Side-chain requirements of a nanobody designed against ribosome-binding factor A

The nanobody covered a surface of bacterial ribosome-binding factor A that ran from the end of a helix, through a loop and into a strand, with a helix nearer the C-terminus alongside. Binding was never measured, and every structure and outcome described here came from computational prediction.

Target sequence: MKHKRSDKVAETIHTTISTILSRGLNDPRIGFVTITGVEVTDDLHLARIFFTVIGDEAAKKSSEAGLNSAARFIRHELGKVLKMRYTPDILFKYDHSQEYGQRIDDLLREVGTGNDGNDSEDR

Starting nanobody sequence: QLQLVESGGGLVQAGGSMRLSCAASGSISGLVMGWHRQAPGKQRELVAAINNGVTIYDDSVKGRFTISRDNTKNTVYLQMNSLKVEDTAVYYCARIDLQLLIPVYWGQGTQVTVSS

Residues were numbered sequentially along each chain, without an antibody numbering scheme. In the starting model, Phe32 of the target loop lay against binder Val32 in CDR1, Ala49, Asn51, Val54 and Ile56 in CDR2, and Leu98 in CDR3. Binder Asn51 and Asn52 formed hydrogen bonds with the backbone of that loop, while Arg95, Asp97 and Gln99 of CDR3 engaged the flanking helix and strand. Each step was made on the baseline, the best design up to that point, and compared with it.

1. The CDR3 substitution I96V ranked lower than the starting design. Binder Ile96 had only grazed target Leu108, and the shorter valine made a similarly marginal contact with Leu107. The nanobody shifted, bringing its Gln99 against target Thr34 and its Trp106 against target Val111. These contacts did not explain the decline, and Ile96 was retained.

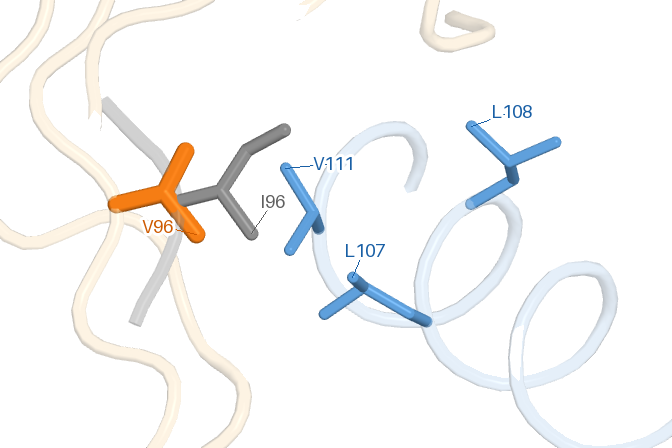
I96V is shown with the old side chain in gray, the new one in orange, and target Leu107, Leu108 and Val111 in blue. Each close-up shows one of several predicted models, with close polar atoms joined by dashes; the text follows the consensus of the predictions, so the two can differ.

2. Together, V54I in CDR2 and L101G in CDR3 were computed to be favorable, and both entered the baseline. Binder Ile54 rested on target Gly31 and Phe32, as valine had, whereas glycine gave up the contact of Leu101 with target Leu107. The nanobody also moved. Fuller nonpolar coverage of Phe32 or a more flexible CDR3 may have helped, but the effects were not separated.

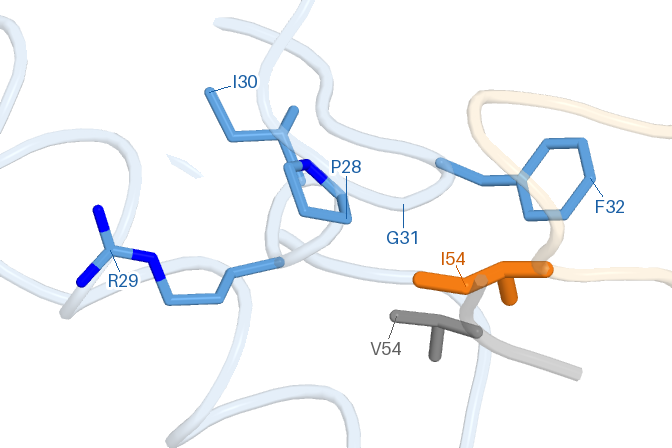
V54I is shown beside the target loop from Pro28 to Phe32.

3. Combining L100V and G101A in CDR3 left the ranking essentially unchanged, and neither was kept. Binder position 100 had no persistent partner as either leucine or valine, and Ala101 merely brushed target Val111 in a shifted complex. Both side chains appeared peripheral to the interface.

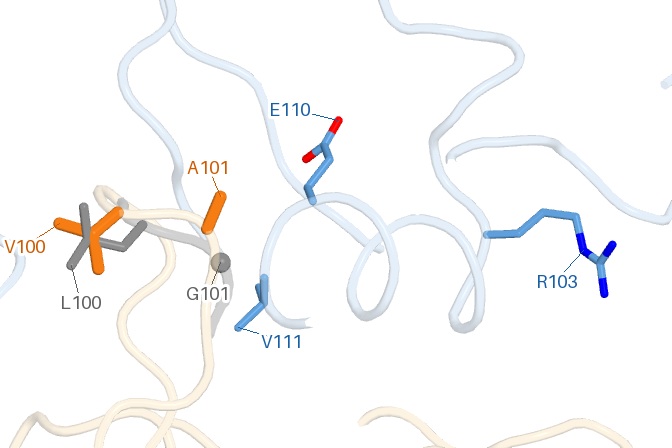
G101A and L100V are shown with target Arg103, Glu110 and Val111.

4. The design carrying L31W in CDR1 and I56F in CDR2 ranked lower and was set aside. Binder Leu31 had lain against target Arg23, which tryptophan scarcely reached once the nanobody shifted. Binder Phe56 kept the contact with target Phe32 and added target Ile54 and Ile104. Either aromatic ring might have disturbed the fit, and the broader contact at position 56 was not enough to make the pair favorable.

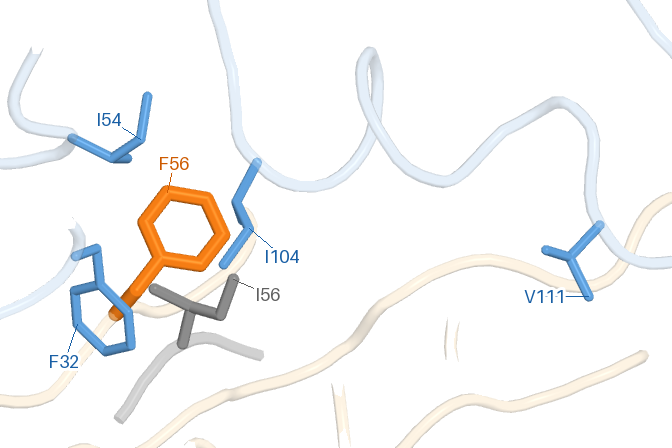
I56F is shown among target Phe32, Ile54, Ile104 and Val111.

5. S29L, in CDR1, was computed to be neutral, so serine remained. Its hydrogen bond to target Asn26 gave way to leucine packing against the same residue, with some movement of the nanobody. The new contact may have offset the lost bond, or neither may have mattered much.

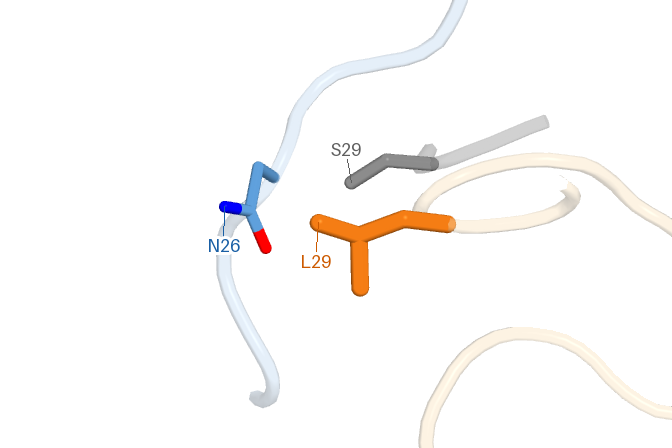
S29L is shown with target Asn26.

6. The substitution D97N in CDR3 was computed to be unfavorable and was not adopted. Binder Asp97 had formed a hydrogen bond with Ser22 in the target helix, whereas asparagine made only glancing contact. Because the two side chains are almost the same size, the result suggested that the charged carboxylate, a stronger hydrogen-bond acceptor than the amide, suited this serine better.

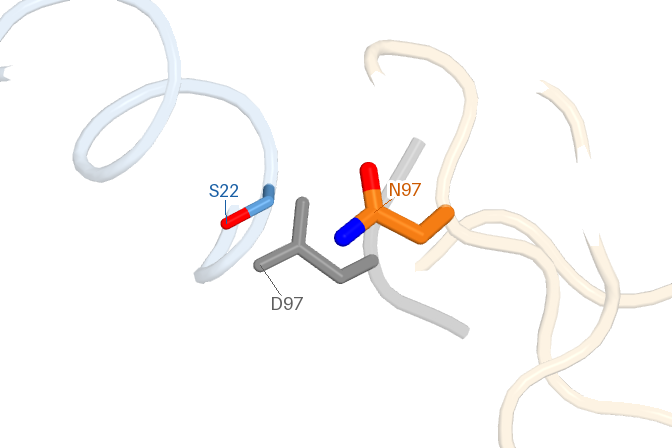
D97N is shown with target Ser22.

7. With D58Y in CDR2, the design ranked about level with the baseline, which was retained. Binder Asp58 had lacked a stable contact, and tyrosine reached only the edges of target Asp105 and Arg109 as the complex rearranged. Such light contact seemed to offer little in return for the larger side chain.

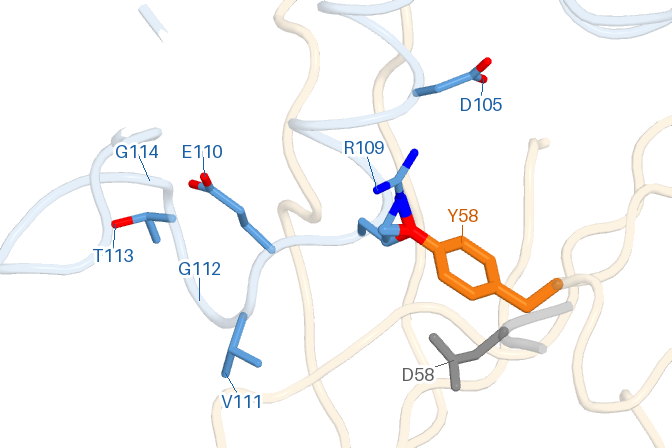
D58Y is shown with target Asp105 and the stretch from Arg109 to Gly114.

8. Pairing I50F in CDR2 with L98Q in CDR3 gave a design that ranked far lower and was discarded. Binder Ile50 had been at the fringe of target Phe32, while Leu98 had pressed against target Phe32 and Ile104. The variant could not be placed reliably on the target, leaving its contacts unknown. A polar amide on this hydrophobic patch was a plausible cause, as was distortion of CDR2 by the bulky phenylalanine.

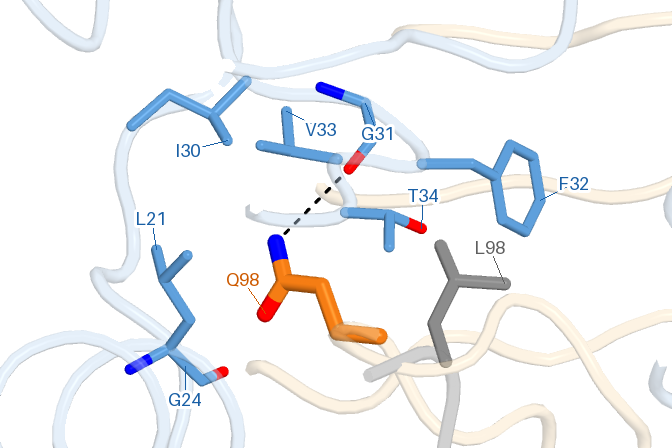
L98Q is shown with target Leu21, Gly24 and Ile30 through Thr34.

9. Y57I in CDR2 and D97L in CDR3 were jointly computed to be strongly unfavorable, and the baseline stood. Binder position 57 had no lasting target contact before or after. Leucine at 97 could not form the side-chain hydrogen bond to target Ser22 and found no other partner in the shifted complex. This loss echoed step 6, although removing Tyr57 could also have affected the nanobody's own structure.

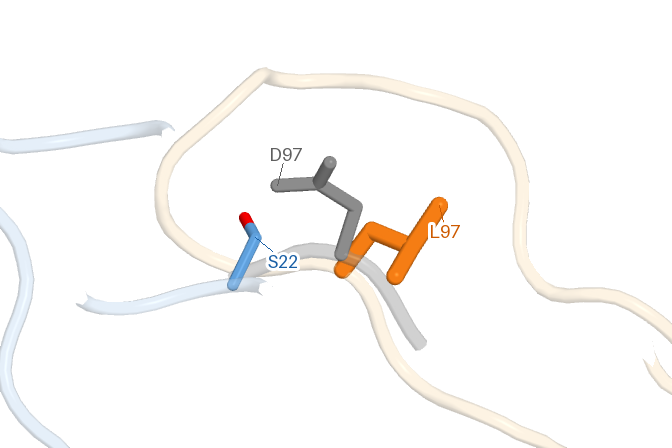
D97L is shown with target Ser22.

10. The CDR3 substitution I102R ranked higher and joined V54I and L101G in the baseline. Isoleucine had made no consistent contact, whereas arginine lightly touched target Glu110. The nanobody resettled, and its Asp97 now packed against target Ser22 in addition to hydrogen bonding with it. Attraction to the acidic C-terminal region of the target may have contributed, though the direct contact was slight.

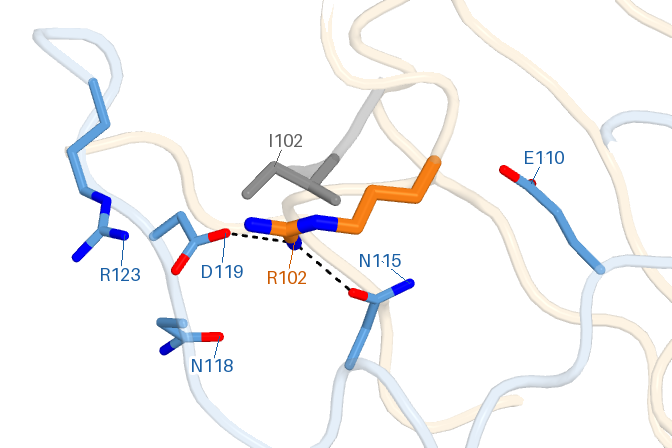
I102R is shown with target Glu110, Asn115, Asn118, Asp119 and Arg123.

11. Reversing a CDR3 charge with D97R produced a design that ranked far lower, so aspartate was kept. The hydrogen bond and packing with target Ser22 disappeared, and arginine instead formed a salt bridge with target Asp122 in an altered arrangement. The new ion pair apparently could not replace the short link to the helix, which asparagine and leucine had also failed to preserve.

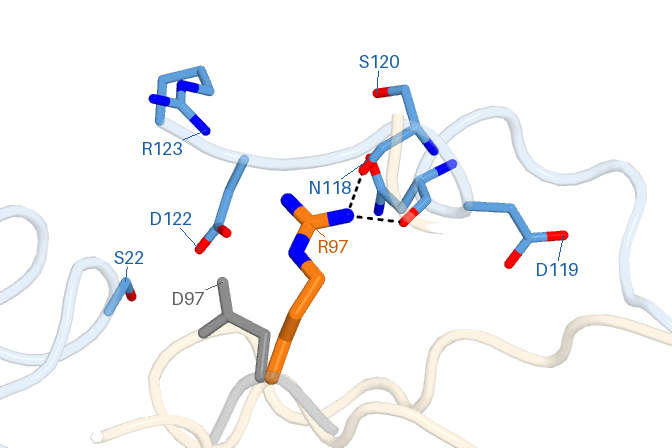
D97R is shown with target Ser22 and C-terminal residues including Asp119 and Asp122.

12. S29F in CDR1, made together with Q99S in CDR3, was computed to be highly unfavorable, and neither was carried forward. Binder Ser29 had by then only skimmed target Asn26. Gln99, in contrast, had lain against target Ser18 and Leu21 while hydrogen bonding to the backbone of Val33 and Ile35. No dependable arrangement was predicted for the variant. Serine was probably too short to bridge helix and strand, although a penalty from binder Phe29 could not be excluded.

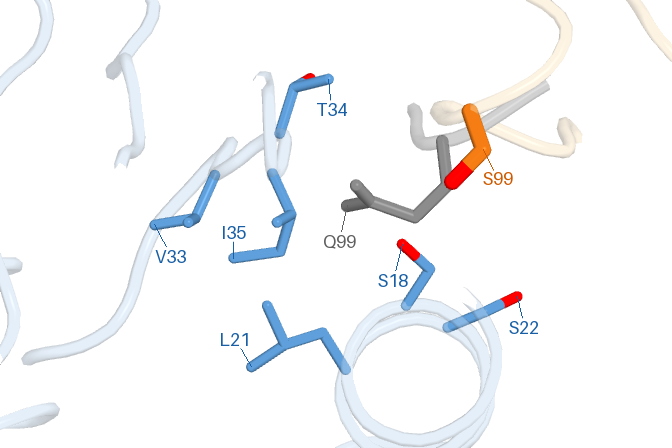
Q99S is shown with target Ser18, Leu21, Ser22 and Val33 through Ile35.

13. The isomeric substitution L98I in CDR3 ranked lower, and leucine stayed. Isoleucine preserved the contact with target Phe32 and added Leu107, but neighboring binder Asp97 lost its packing against target Ser22. Branching closer to the backbone may have changed how this part of CDR3 sat, suggesting that shape mattered as well as hydrophobicity.

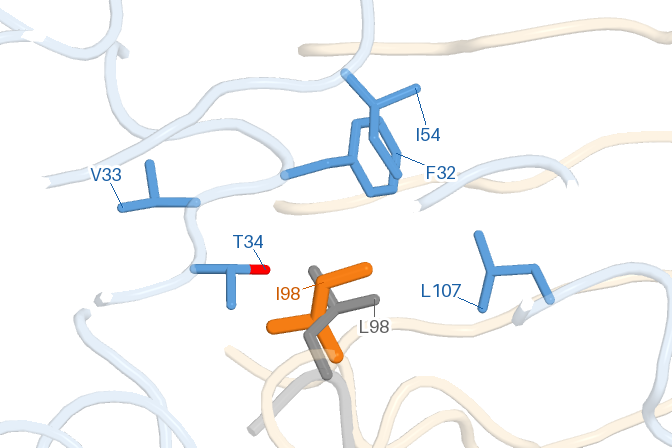
L98I is shown with target Phe32, Val33, Thr34, Ile54 and Leu107.

14. V104T in CDR3 made no appreciable difference to the ranking and was not retained. Neither valine nor the similarly sized, more polar threonine held a target contact, which probably accounted for the tolerance. Elsewhere, binder Ile56 exchanged target Ile54 for target Ile104, and binder Asp97 again lost its packing with target Ser22. That loss alone was therefore unlikely to explain step 13.

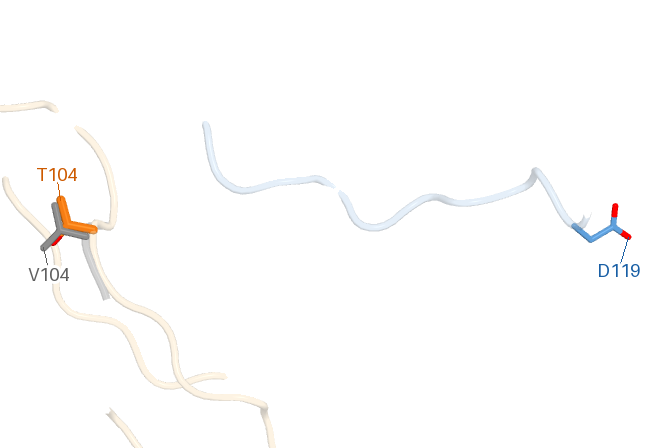
V104T is shown with target Asp119.

15. The CDR3 substitution R102K ranked on a par with the baseline, which kept arginine. A faint contact with target Glu110 was replaced by one with Leu107, the nanobody moved, and binder Asp97 no longer packed against target Ser22. The similar standing of lysine and arginine suggested that positive charge at this position counted for more than any particular contact.

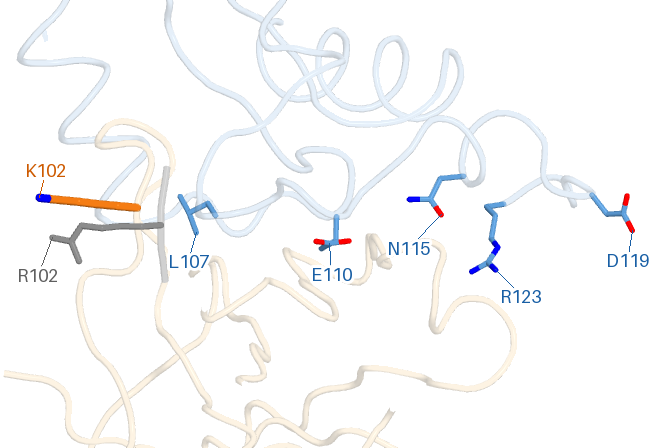
R102K is shown with target Leu107, Glu110, Asn115, Asp119 and Arg123.

16. L98F in CDR3 was computed to be unfavorable, leaving the baseline unchanged. The ring kept leucine's contact with target Phe32 and extended to target Val33 and Ile54, but the nanobody shifted and its Gln99 lost the hydrogen bond to the backbone of target Ile35. As with isoleucine, a differently shaped side chain seemed to gain contacts at the expense of the local fit of CDR3.

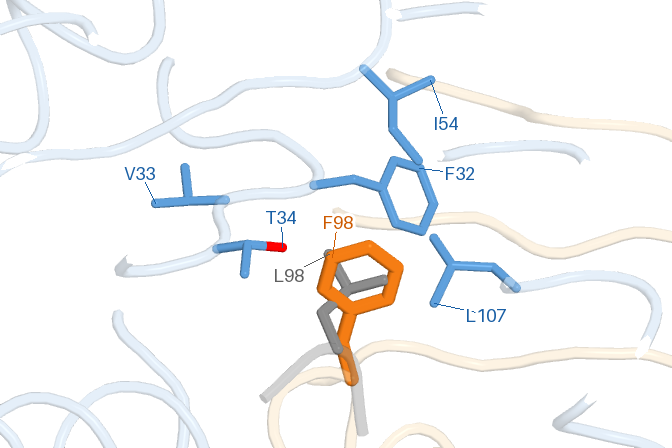
L98F is shown among target Phe32, Val33, Thr34, Ile54 and Leu107.

17. With P103T in CDR3, the design ranked higher and became the baseline. Proline had no regular partner, and threonine only just met target Asp119. In the repositioned complex, however, adjacent binder Arg102 formed a salt bridge with that aspartate. Releasing the backbone constraint of proline may have allowed this pairing, with the threonine contact itself playing a minor part.

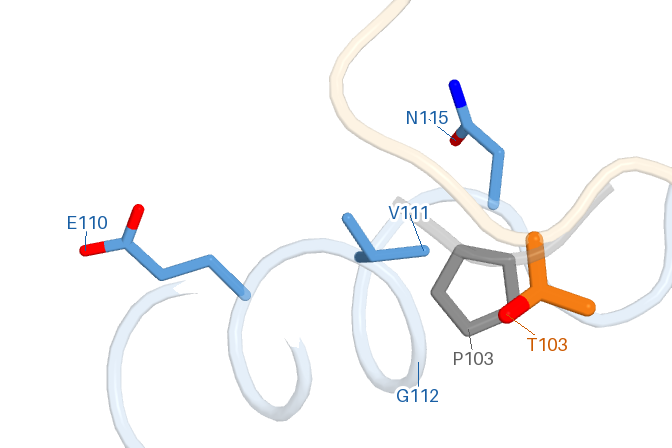
P103T is shown with target Glu110, Val111, Gly112 and Asn115.

The best design overall carried V54I, L101G, I102R and P103T. It ranked far higher than the starting nanobody, and its interface was predicted with confidence.

Final nanobody sequence: QLQLVESGGGLVQAGGSMRLSCAASGSISGLVMGWHRQAPGKQRELVAAINNGITIYDDSVKGRFTISRDNTKNTVYLQMNSLKVEDTAVYYCARIDLQLGRTVYWGQGTQVTVSS

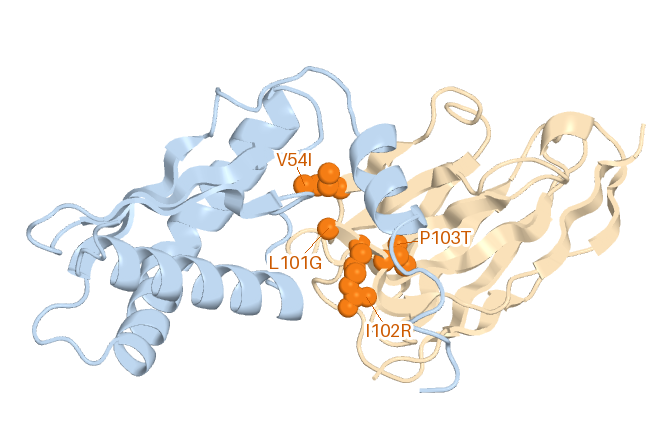
The whole final complex is shown with the target in pale blue, the binder in pale orange, and the side chains that differ from the start as orange spheres.

The predictions favored a binder that surrounded target Phe32 with compact aliphatic side chains, supplied by Val32, Ala49, Ile54, Ile56 and Leu98, while framework Leu46 covered target Ile104 and Leu108. Polar anchors bordered this cluster. Binder Asn51 hydrogen bonded to the target backbone at Gly31, Asn52 at Leu25, Asp27 and Ile30, and Arg95 at Ser22, although these anchors were never varied. Single substitutions gave the clearest support to aspartate at binder position 97, facing target Ser22, and to leucine at 98. A long amide at 99, spanning the target helix and strand, also appeared important, on the evidence of its contacts and a paired substitution.

Toward the target's acidic C-terminal region, the predictions favored a basic residue at binder position 102 and threonine over proline at 103, and they tolerated conservative changes at 100, 101 and 104. They weighed against shortening Ile96, replacing Asp97 and reshaping Leu98, and against the pairs that placed aromatic rings at 31 and 56, a polar side chain at 98 or a short one at 99. Added bulk or a new salt bridge was disfavored where it came with the loss of the hydrogen bonds that tied CDR3 to the target helix and strand.